# Dressing two binder helices onto a loop-rich face of a TCTP domain

The target is a TCTP domain-containing protein from *Rhodosorus marinus*; the sequence shown may be one domain of it.

Target sequence: MIIYKDRFTGDEVLSDAMKQVRVEEDGLILVSESYNVSKGGEDFGFENNDEEGGDLADAAEQVNIVVDSFQLVQTSMDKKSFQGYIKIYLKKVKAELEKSNPDRVEPFMTGMKAWVPKMLKEFSEYDFYMGRSCDGDAGYVYAKFGEGASYPTFYMIKDGLLEEKV

Starting binder, a 74-residue minibinder: SEGFWDIAERYARGDGNLALLVRRMRERAREIERAGDREALRRYLSRNFPILRANLKDLLSERDAAIMLRYINQ

The predicted pose of the binder on its target:
């Protein structure tokens, strides 16, 4: 099993045990499908609170498997703040690649020059998640619903992650 | 007597996701503080305050923002 960790914080943000984990954009973007699971599952305030009233609320308490498994936290992000953030973030990742895997530097920078504008065209369709450390300088986990999808697809900049085999 | 985290928690009341965000940031800040590195704590809070502010969607009063900023810079 592979655990994907933010290279700056060590936060675990994905594993290959999640649904349909793959790389896209020529190895640039790590992608995972998702689904919801019941959290807690069994609060039977057994029929006495008209059980069903509590049930409806409790039975509707679903959590996304990716968000719950990696303790991700949703955050607001506006486009202007993201544009400032992403410039700094990409420079940090580039600097780490120069030290650890120089052959990735050019594909990374070239790929990001193509991907960031595409993402910005769809910016309002993305939800943003932070890893457990809630560090504003770390990588975000991006989420977007595909056409007709019931659950979001999660996207991560793969070069901002380290892989740990467990 | 109301500090940075008291203000953040007050604004997060009734918003489960924001309350979680505030709790996680407070926990991380405590870890940094226990390590004794005040400059690292200032950097962490400075990086995350705009994120908290964005999540409050302009509800944070000027007075409360000033208190929080003073906390960061002490």
């Amino acid at each position: 099993m592979i655990i994907y960790k933010d290279r700056f914080t060590g936060d675990e943000v994905l594993s290959d045990a999640m649904k349909q984990v793959r790389v896209e954009e020529d190895g640039l973007i790590l992608v995972s499908e998702s689904y919801n699971v019941s959290k807690g599952g069994e609060d039977f305030g057994f029929e006495n609170n008209d059980e069903e009233g509590g049930d409806l609320a409790d039975a509707a308490e679903q959590v996304n498997i990716v968000v719950d498994s990696f303790q991700l936290v949703q955050t607001s992000m506006d486009k202007k703040s993201f544009q400032g953030y992403i410039k700094i973030y990409l420079k940090k990742v580039k600097a780490e690649l120069e030290k650890s895997n120089p052959d990735r530097v050019e594909p990374f920078m070239t790929g990001m020059k193509a991907w960031v504008p595409k993402m910005l065209k769809e910016f309002s369709e993305y939800d943003f998640y932070m890893g457990r450390s809630c560090d504003g300088d770390a990588g975000y986990v991006y989420a977007k619903f595909g056409e007709g999808a019931s659950y979001p697809t999660f996207y991560m900049i793969k070069d901002g992650l380290l892989e740990e085999k467990v | 007597s109301e500090g940075f985290w008291d203000i953040a928690e007050r604004y997060a009341r009734g918003d489960g996701n924001l309350a979680l965000l505030v709790r996680r940031m407070r926990e991380r800040a405590r870890e940094i503080e226990r390590a004794g590195d005040r400059e690292a704590l200032r950097r962490y809070l400075s990086r995350n305050f705009p994120i908290l502010r964005a999540n409050l969607k302009d509800l944070l009063s000027e007075r409360d923002a000033a208190i929080m900023l003073r906390y960061i810079n002490q």

Every structure and every binding effect described here was computed, and nothing was measured.

## Helix 3 against S76 and M77

The first design carried two edits to the binder, A54->I in helix 3 and Y71->N in helix 4. It came out far ahead of the start in the prediction and became the current lead. The binder's A54 had only grazed the target's S76, whereas I54 packed against S76 and M77. The larger hydrophobic side chain probably helped by covering more of this surface. Residue 71 had no steady contact with the target before or after, and the two edits were not separated.

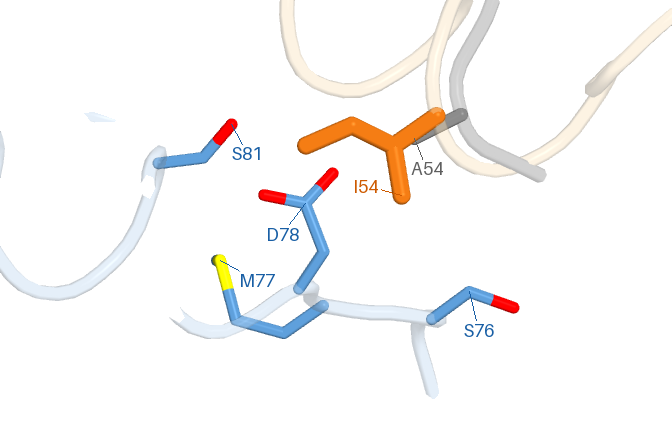
Close-up of A54->I, with the old side chain in gray, the new one in orange and the target's S76, M77, D78 and S81 in blue. Each close-up shows one of several predicted models, with close polar atoms joined by dashes; the description keeps to bonds found in a majority of the models.

The next design combined M25->W in helix 2 with N55->F in helix 3. It was expected to be a far weaker binder, so the lead stayed. In the lead, the binder's M25 packed on the target's M130 and C134, while N55 hydrogen-bonded to T75 and S76, including the backbone of S76. With both edits in place, the model could not settle on a reliable placement. One likely factor is that phenylalanine's side chain cannot form hydrogen bonds like those of N55, but the bulky tryptophan may have mattered as well.

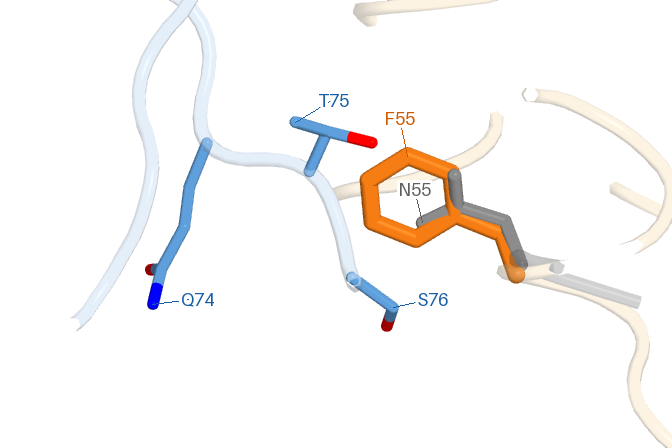
Close-up of N55->F, laid onto the earlier design's pose, with the target's Q74, T75 and S76.

Two helix 3 edits followed together, R47->H and I54->P. The modelled interaction got far weaker, and the design was set aside. The binder's R47 had packed on the target's D135 and D137 and formed salt bridges with both; I54 had its contacts with S76 and M77. Neither replacement was placed with confidence. Proline is a poor fit within a helix, which may have contributed, though the loss cannot be assigned to one edit.

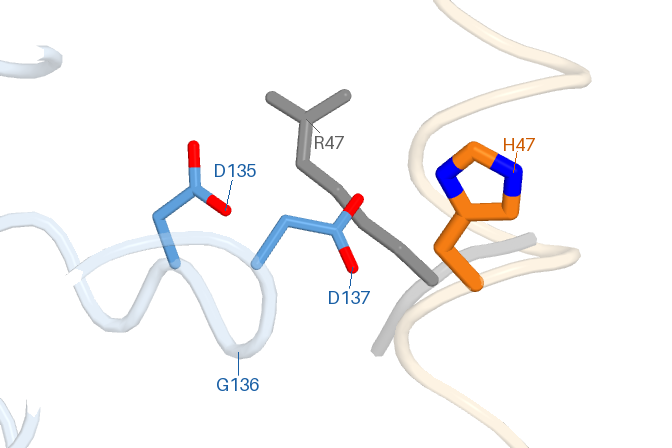
Close-up of R47->H, with the target's D135, G136 and D137.

## Helix 2 along V73 and C134

Attention moved to helix 2 with L21->M and R24->E. This design ranked far lower than the current lead, which was kept. The binder's M21 still found hydrophobic company, trading the target's V73 and C134 for V73, T75 and M130. At position 24, arginine had hydrogen-bonded to the backbone of the target's Q71 and packed on V73 and C134; glutamate kept only the C134 contact. The lost hydrogen bond and V73 packing are a plausible reason for the drop.

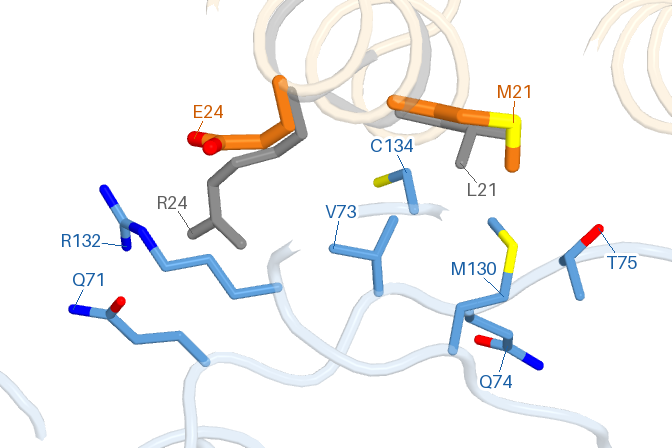
Close-up of L21->M and R24->E, with the target's Q71, V73, Q74, T75, M130, R132 and C134.

L21->M was then tried again, this time with I54->M. The result was about level with the lead in the prediction, and the lead was not replaced. M21 made the same contacts as in the previous design, while M54 packed on the target's M77 and S81 instead of S76 and M77. Both edits swap one hydrophobic side chain for another, which probably explains why little changed. It also points towards R24->E as the more damaging half of the previous pair, without proving it.

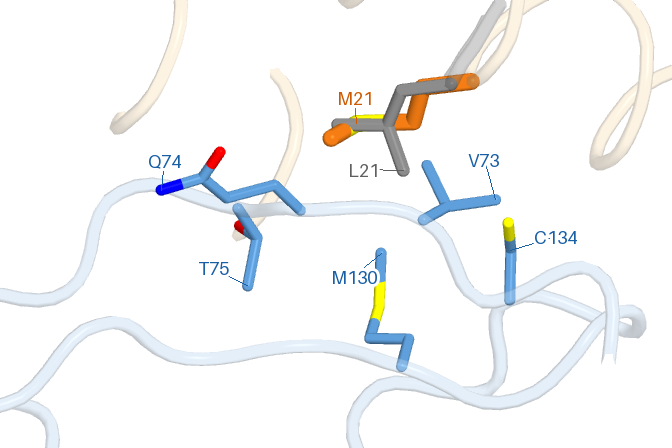
Close-up of L21->M, with the target's V73, Q74, T75, M130 and C134.

A triple edit came next: L21->F and R28->E in helix 2, with R47->K in helix 3. It was predicted to weaken binding greatly and was not carried forward. The binder's L21 had packed on the target's V73 and C134, R28 had lightly touched S133, and R47 had held D135 and D137. None of the three new side chains was placed reliably. R28->E replaces a positive charge with a negative one near an acidic stretch of the target, a possible contributor. Lysine keeps the charge at 47, so charge alone does not account for the result.

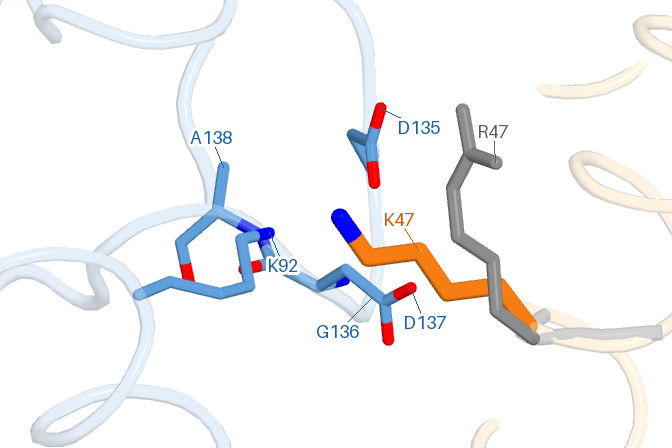
Close-up of R47->K, laid onto the earlier design's pose, with the target's K92, D135, G136, D137 and A138.

## Positions away from the target

Y11->H in helix 1 and K57->E in a loop were tested as a pair. The design came out plainly behind in the prediction, leaving the lead in place. Neither binder position had a steady contact with the target, before or after, so the contacts offer no explanation.

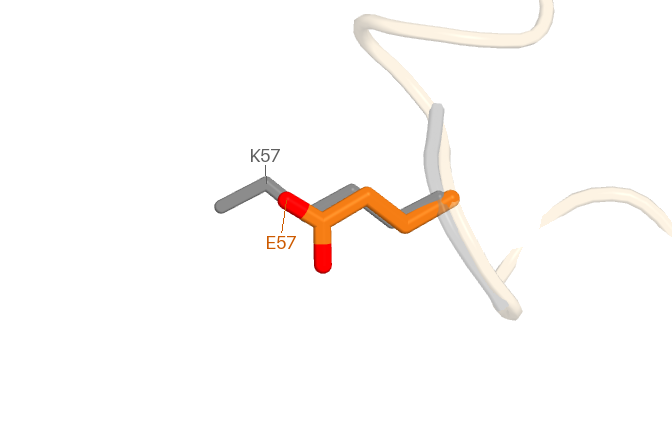
Close-up of K57->E, with no target residue close enough to be drawn.

Three more edits away from the interface were made together: W5->F in helix 1, G16->P in helix 2 and R70->A in helix 4. This design ranked higher and became the current lead. None of the three positions steadily touched the target in either version. The binder's N17, next to the new proline, even lost its packing on the target's Q74 and its hydrogen bond to that residue's backbone. The gain is therefore unexplained by the contacts, and no single edit can claim it.

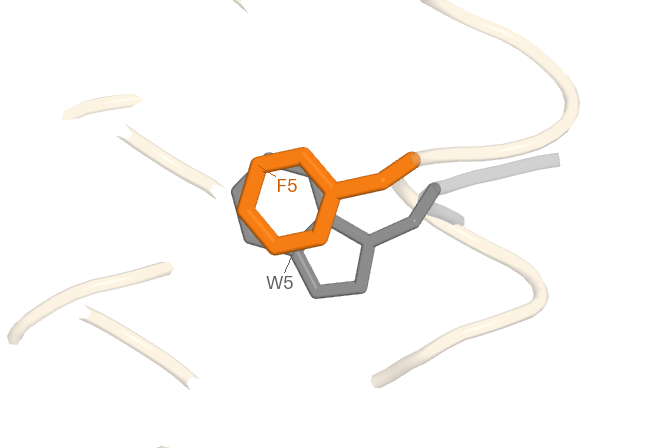
Close-up of W5->F, with no target residue close enough to be drawn.

## The polar and hydrophobic sides of helices 2 and 3

R24->K in helix 2 was paired with N48->Q in helix 3. The modelled interaction became far weaker, and the lead held. The binder's K24 kept its packing on the target's V73 but lost C134 and the hydrogen bond to the backbone of Q71. Q48 still bonded to the backbone of C134, but no longer to that of G136. Those two lost hydrogen bonds probably account for part of the fall. Elsewhere, L21 gained T75, while L20 lost V73 and Y44 lost its packing on C134.

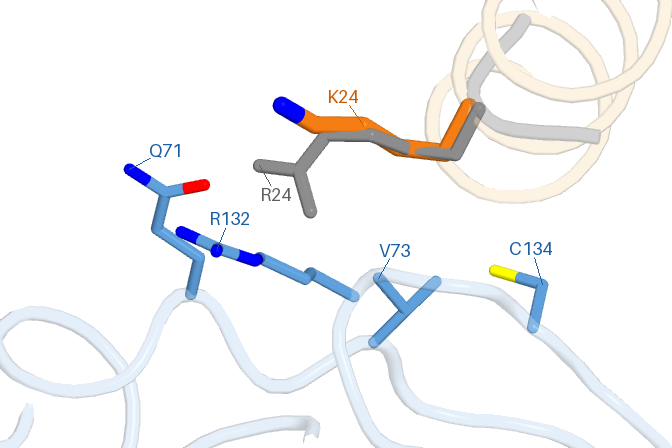
Close-up of R24->K, with the target's Q71, V73, R132 and C134.

The following design joined L21->R with Y44->F. It was expected to bind far more weakly and was dropped. The binder's L21 had packed on the target's V73 and C134. Y44 had hydrogen-bonded to the backbone of S133 and C134 and packed on C134 and D135. No dependable placement emerged for either new residue. Arginine puts a charge where a hydrophobic side chain had packed, and phenylalanine lacks tyrosine's hydroxyl; either could have hurt.

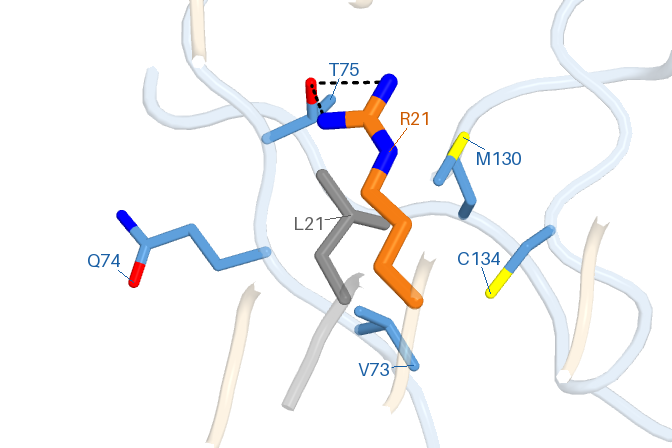
Close-up of L21->R, with the target's V73, Q74, T75, M130 and C134.

Another triple edit changed L21->E, M25->G and R47->H. Again the design fell far behind in the prediction, and the lead was unchanged. It put at risk the binder's packing on the target's V73 and C134 (from L21 and M25) and the salt bridges from R47 to D135 and D137. None of the replacements had a trustworthy position. Losing two hydrophobic side chains from one surface is a likely cause, but the edits remain entangled.

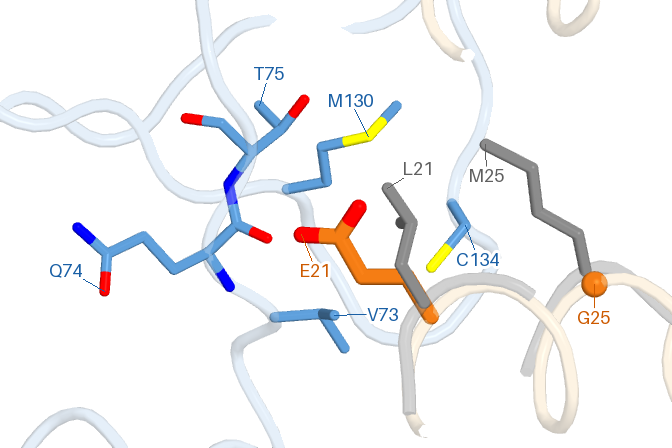
Close-up of L21->E and M25->G, laid onto the earlier design's pose, with the target's V73, Q74, T75, M130 and C134.

L21->N and I54->L were combined next. The design ranked far lower, so it went no further. In the lead, the binder's I54 packed on the target's S76, M77 and S81, and L21 on V73 and C134. Neither new side chain could be placed with confidence. Polar asparagine is a poor match for the surface L21 had covered, which may be the main problem; leucine at 54 is still hydrophobic.

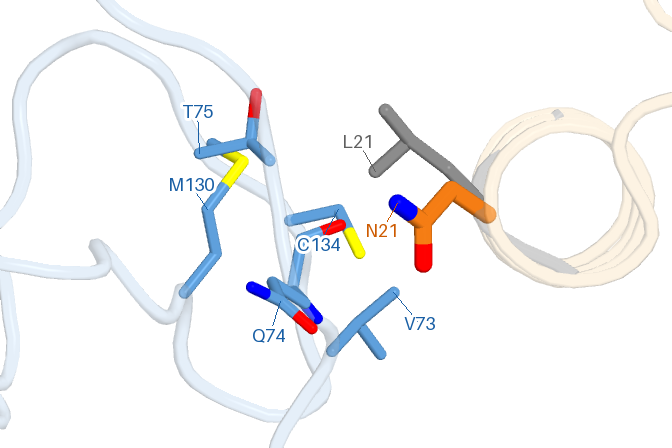
Close-up of L21->N, laid onto the earlier design's pose, with the target's V73, Q74, T75, M130 and C134.

I54->L then appeared with M25->H. Binding was predicted to weaken greatly, and the lead stood. The binder's M25 had packed on the target's C134, and I54 had its contacts with S76, M77 and S81. Once more the model gave no firm position for either replacement. Histidine is more polar than methionine, a possible reason, but a share from I54->L cannot be excluded.

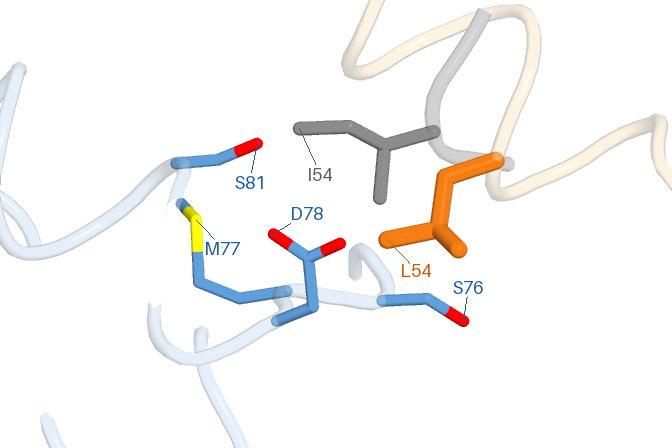
Close-up of I54->L, with the target's S76, M77, D78 and S81.

## Positions 18 and 45

L18->V in helix 2 and L45->K in helix 3 came as a pair. The design was predicted to strengthen binding and took over as the current lead. Neither binder position steadily touched the target before or after. The only noted change was a loss: R47 no longer formed a salt bridge with the target's D137. The contacts do not explain the improvement.

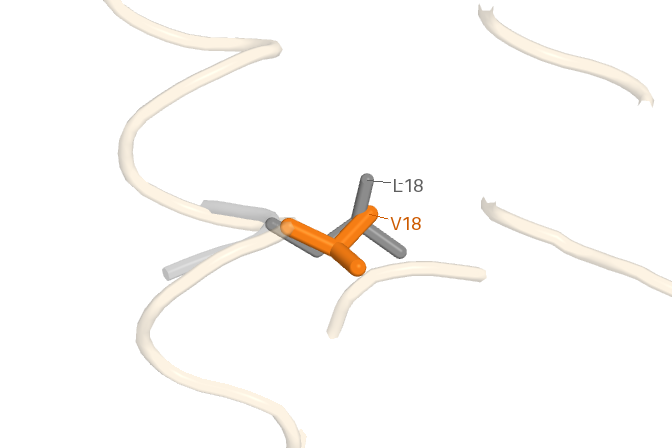
Close-up of L18->V, with no target residue close enough to be drawn.

## Helix 3 from S133 to S76

Y44->E and N48->H were introduced together. The computed interaction was far weaker, and the design was rejected. The binder's Y44 had packed on the target's C134 and hydrogen-bonded to the backbone of S133 and C134; E44 merely brushed S133. N48 had bonded to the backbone of C134 and G136, whereas H48 only packed on C134. Losing all of these hydrogen bonds is the probable reason.

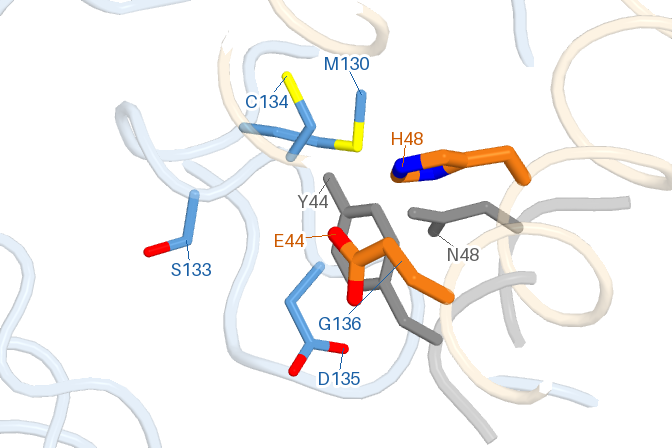
Close-up of N48->H and Y44->E, with the target's M130, S133, C134, D135 and G136.

I51->L and N55->Q made up the next design. It came out far behind in the prediction, and the lead was retained. The binder's I51 had lightly touched the target's T75, M77, M130, G136 and Y140, while L51 packed on M130 alone. Q55 kept the hydrogen bonds to T75 and S76 and packed on both. The narrower reach at 51 may have contributed, but these contacts do not fully explain so large a drop.

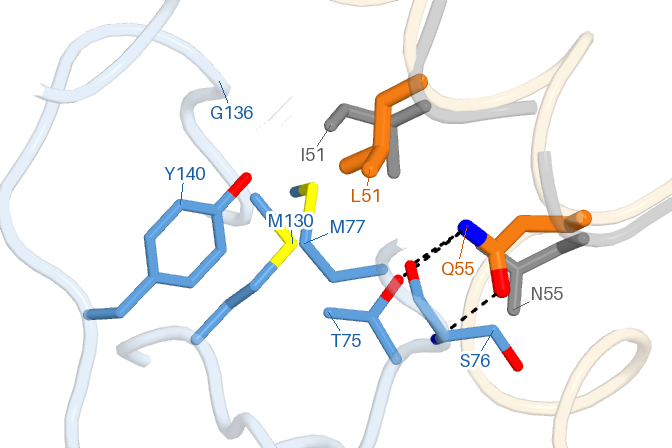
Close-up of N55->Q and I51->L, with the target's T75, S76, M77, M130, G136 and Y140.

With that, the overall best was the design that had added L18->V and L45->K. Relative to the start, it carries W5->F, G16->P, L18->V, L45->K, A54->I, R70->A and Y71->N, and it is predicted to be a far stronger binder.

Final binder: SEGFFDIAERYARGDPNVALLVRRMRERAREIERAGDREALRRYKSRNFPILRINLKDLLSERDAAIMLANINQ

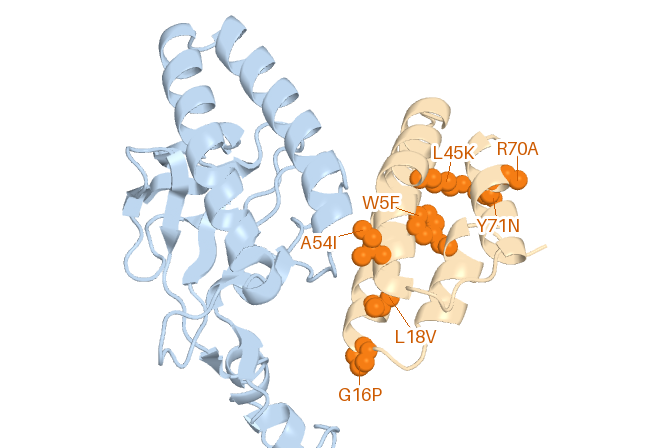
The whole final complex, with the target in pale blue, the binder in pale orange and the side chains that differ from the start as orange spheres.

## What this target wants from a binder

The predictions favor a hydrophobic strip on helix 2. Position 21 needs a medium-sized hydrophobic side chain facing the target's V73: leucine served, and methionine was tolerated alongside I54->M. Phenylalanine, arginine, glutamate and asparagine all appeared in much weaker designs, always with other edits. Methionine at 25 also looks worth keeping, since tryptophan, glycine and histidine fared badly in combination.

Around this strip, the predictions favor side chains that hydrogen-bond to the target's loops: arginine at 24 for Q71, tyrosine at 44 for S133 and C134, asparagine at 48 for C134 and G136, and asparagine at 55 for T75 and S76. Even close substitutes, such as lysine at 24 or glutamine at 48 and 55, came with large predicted losses, though never alone. Arginine at 47 suits the acidic D135 and D137; designs with histidine or lysine there did poorly.

At 54, isoleucine is favored against S76 and M77, and methionine was acceptable in its one pairing. Proline and leucine are best avoided for now, although neither was tested by itself. The same caution applies to replacing isoleucine at 51 with leucine.

Finally, positions without steady target contacts still deserve attention. Edits there moved the prediction both ways, for reasons the contacts do not reveal.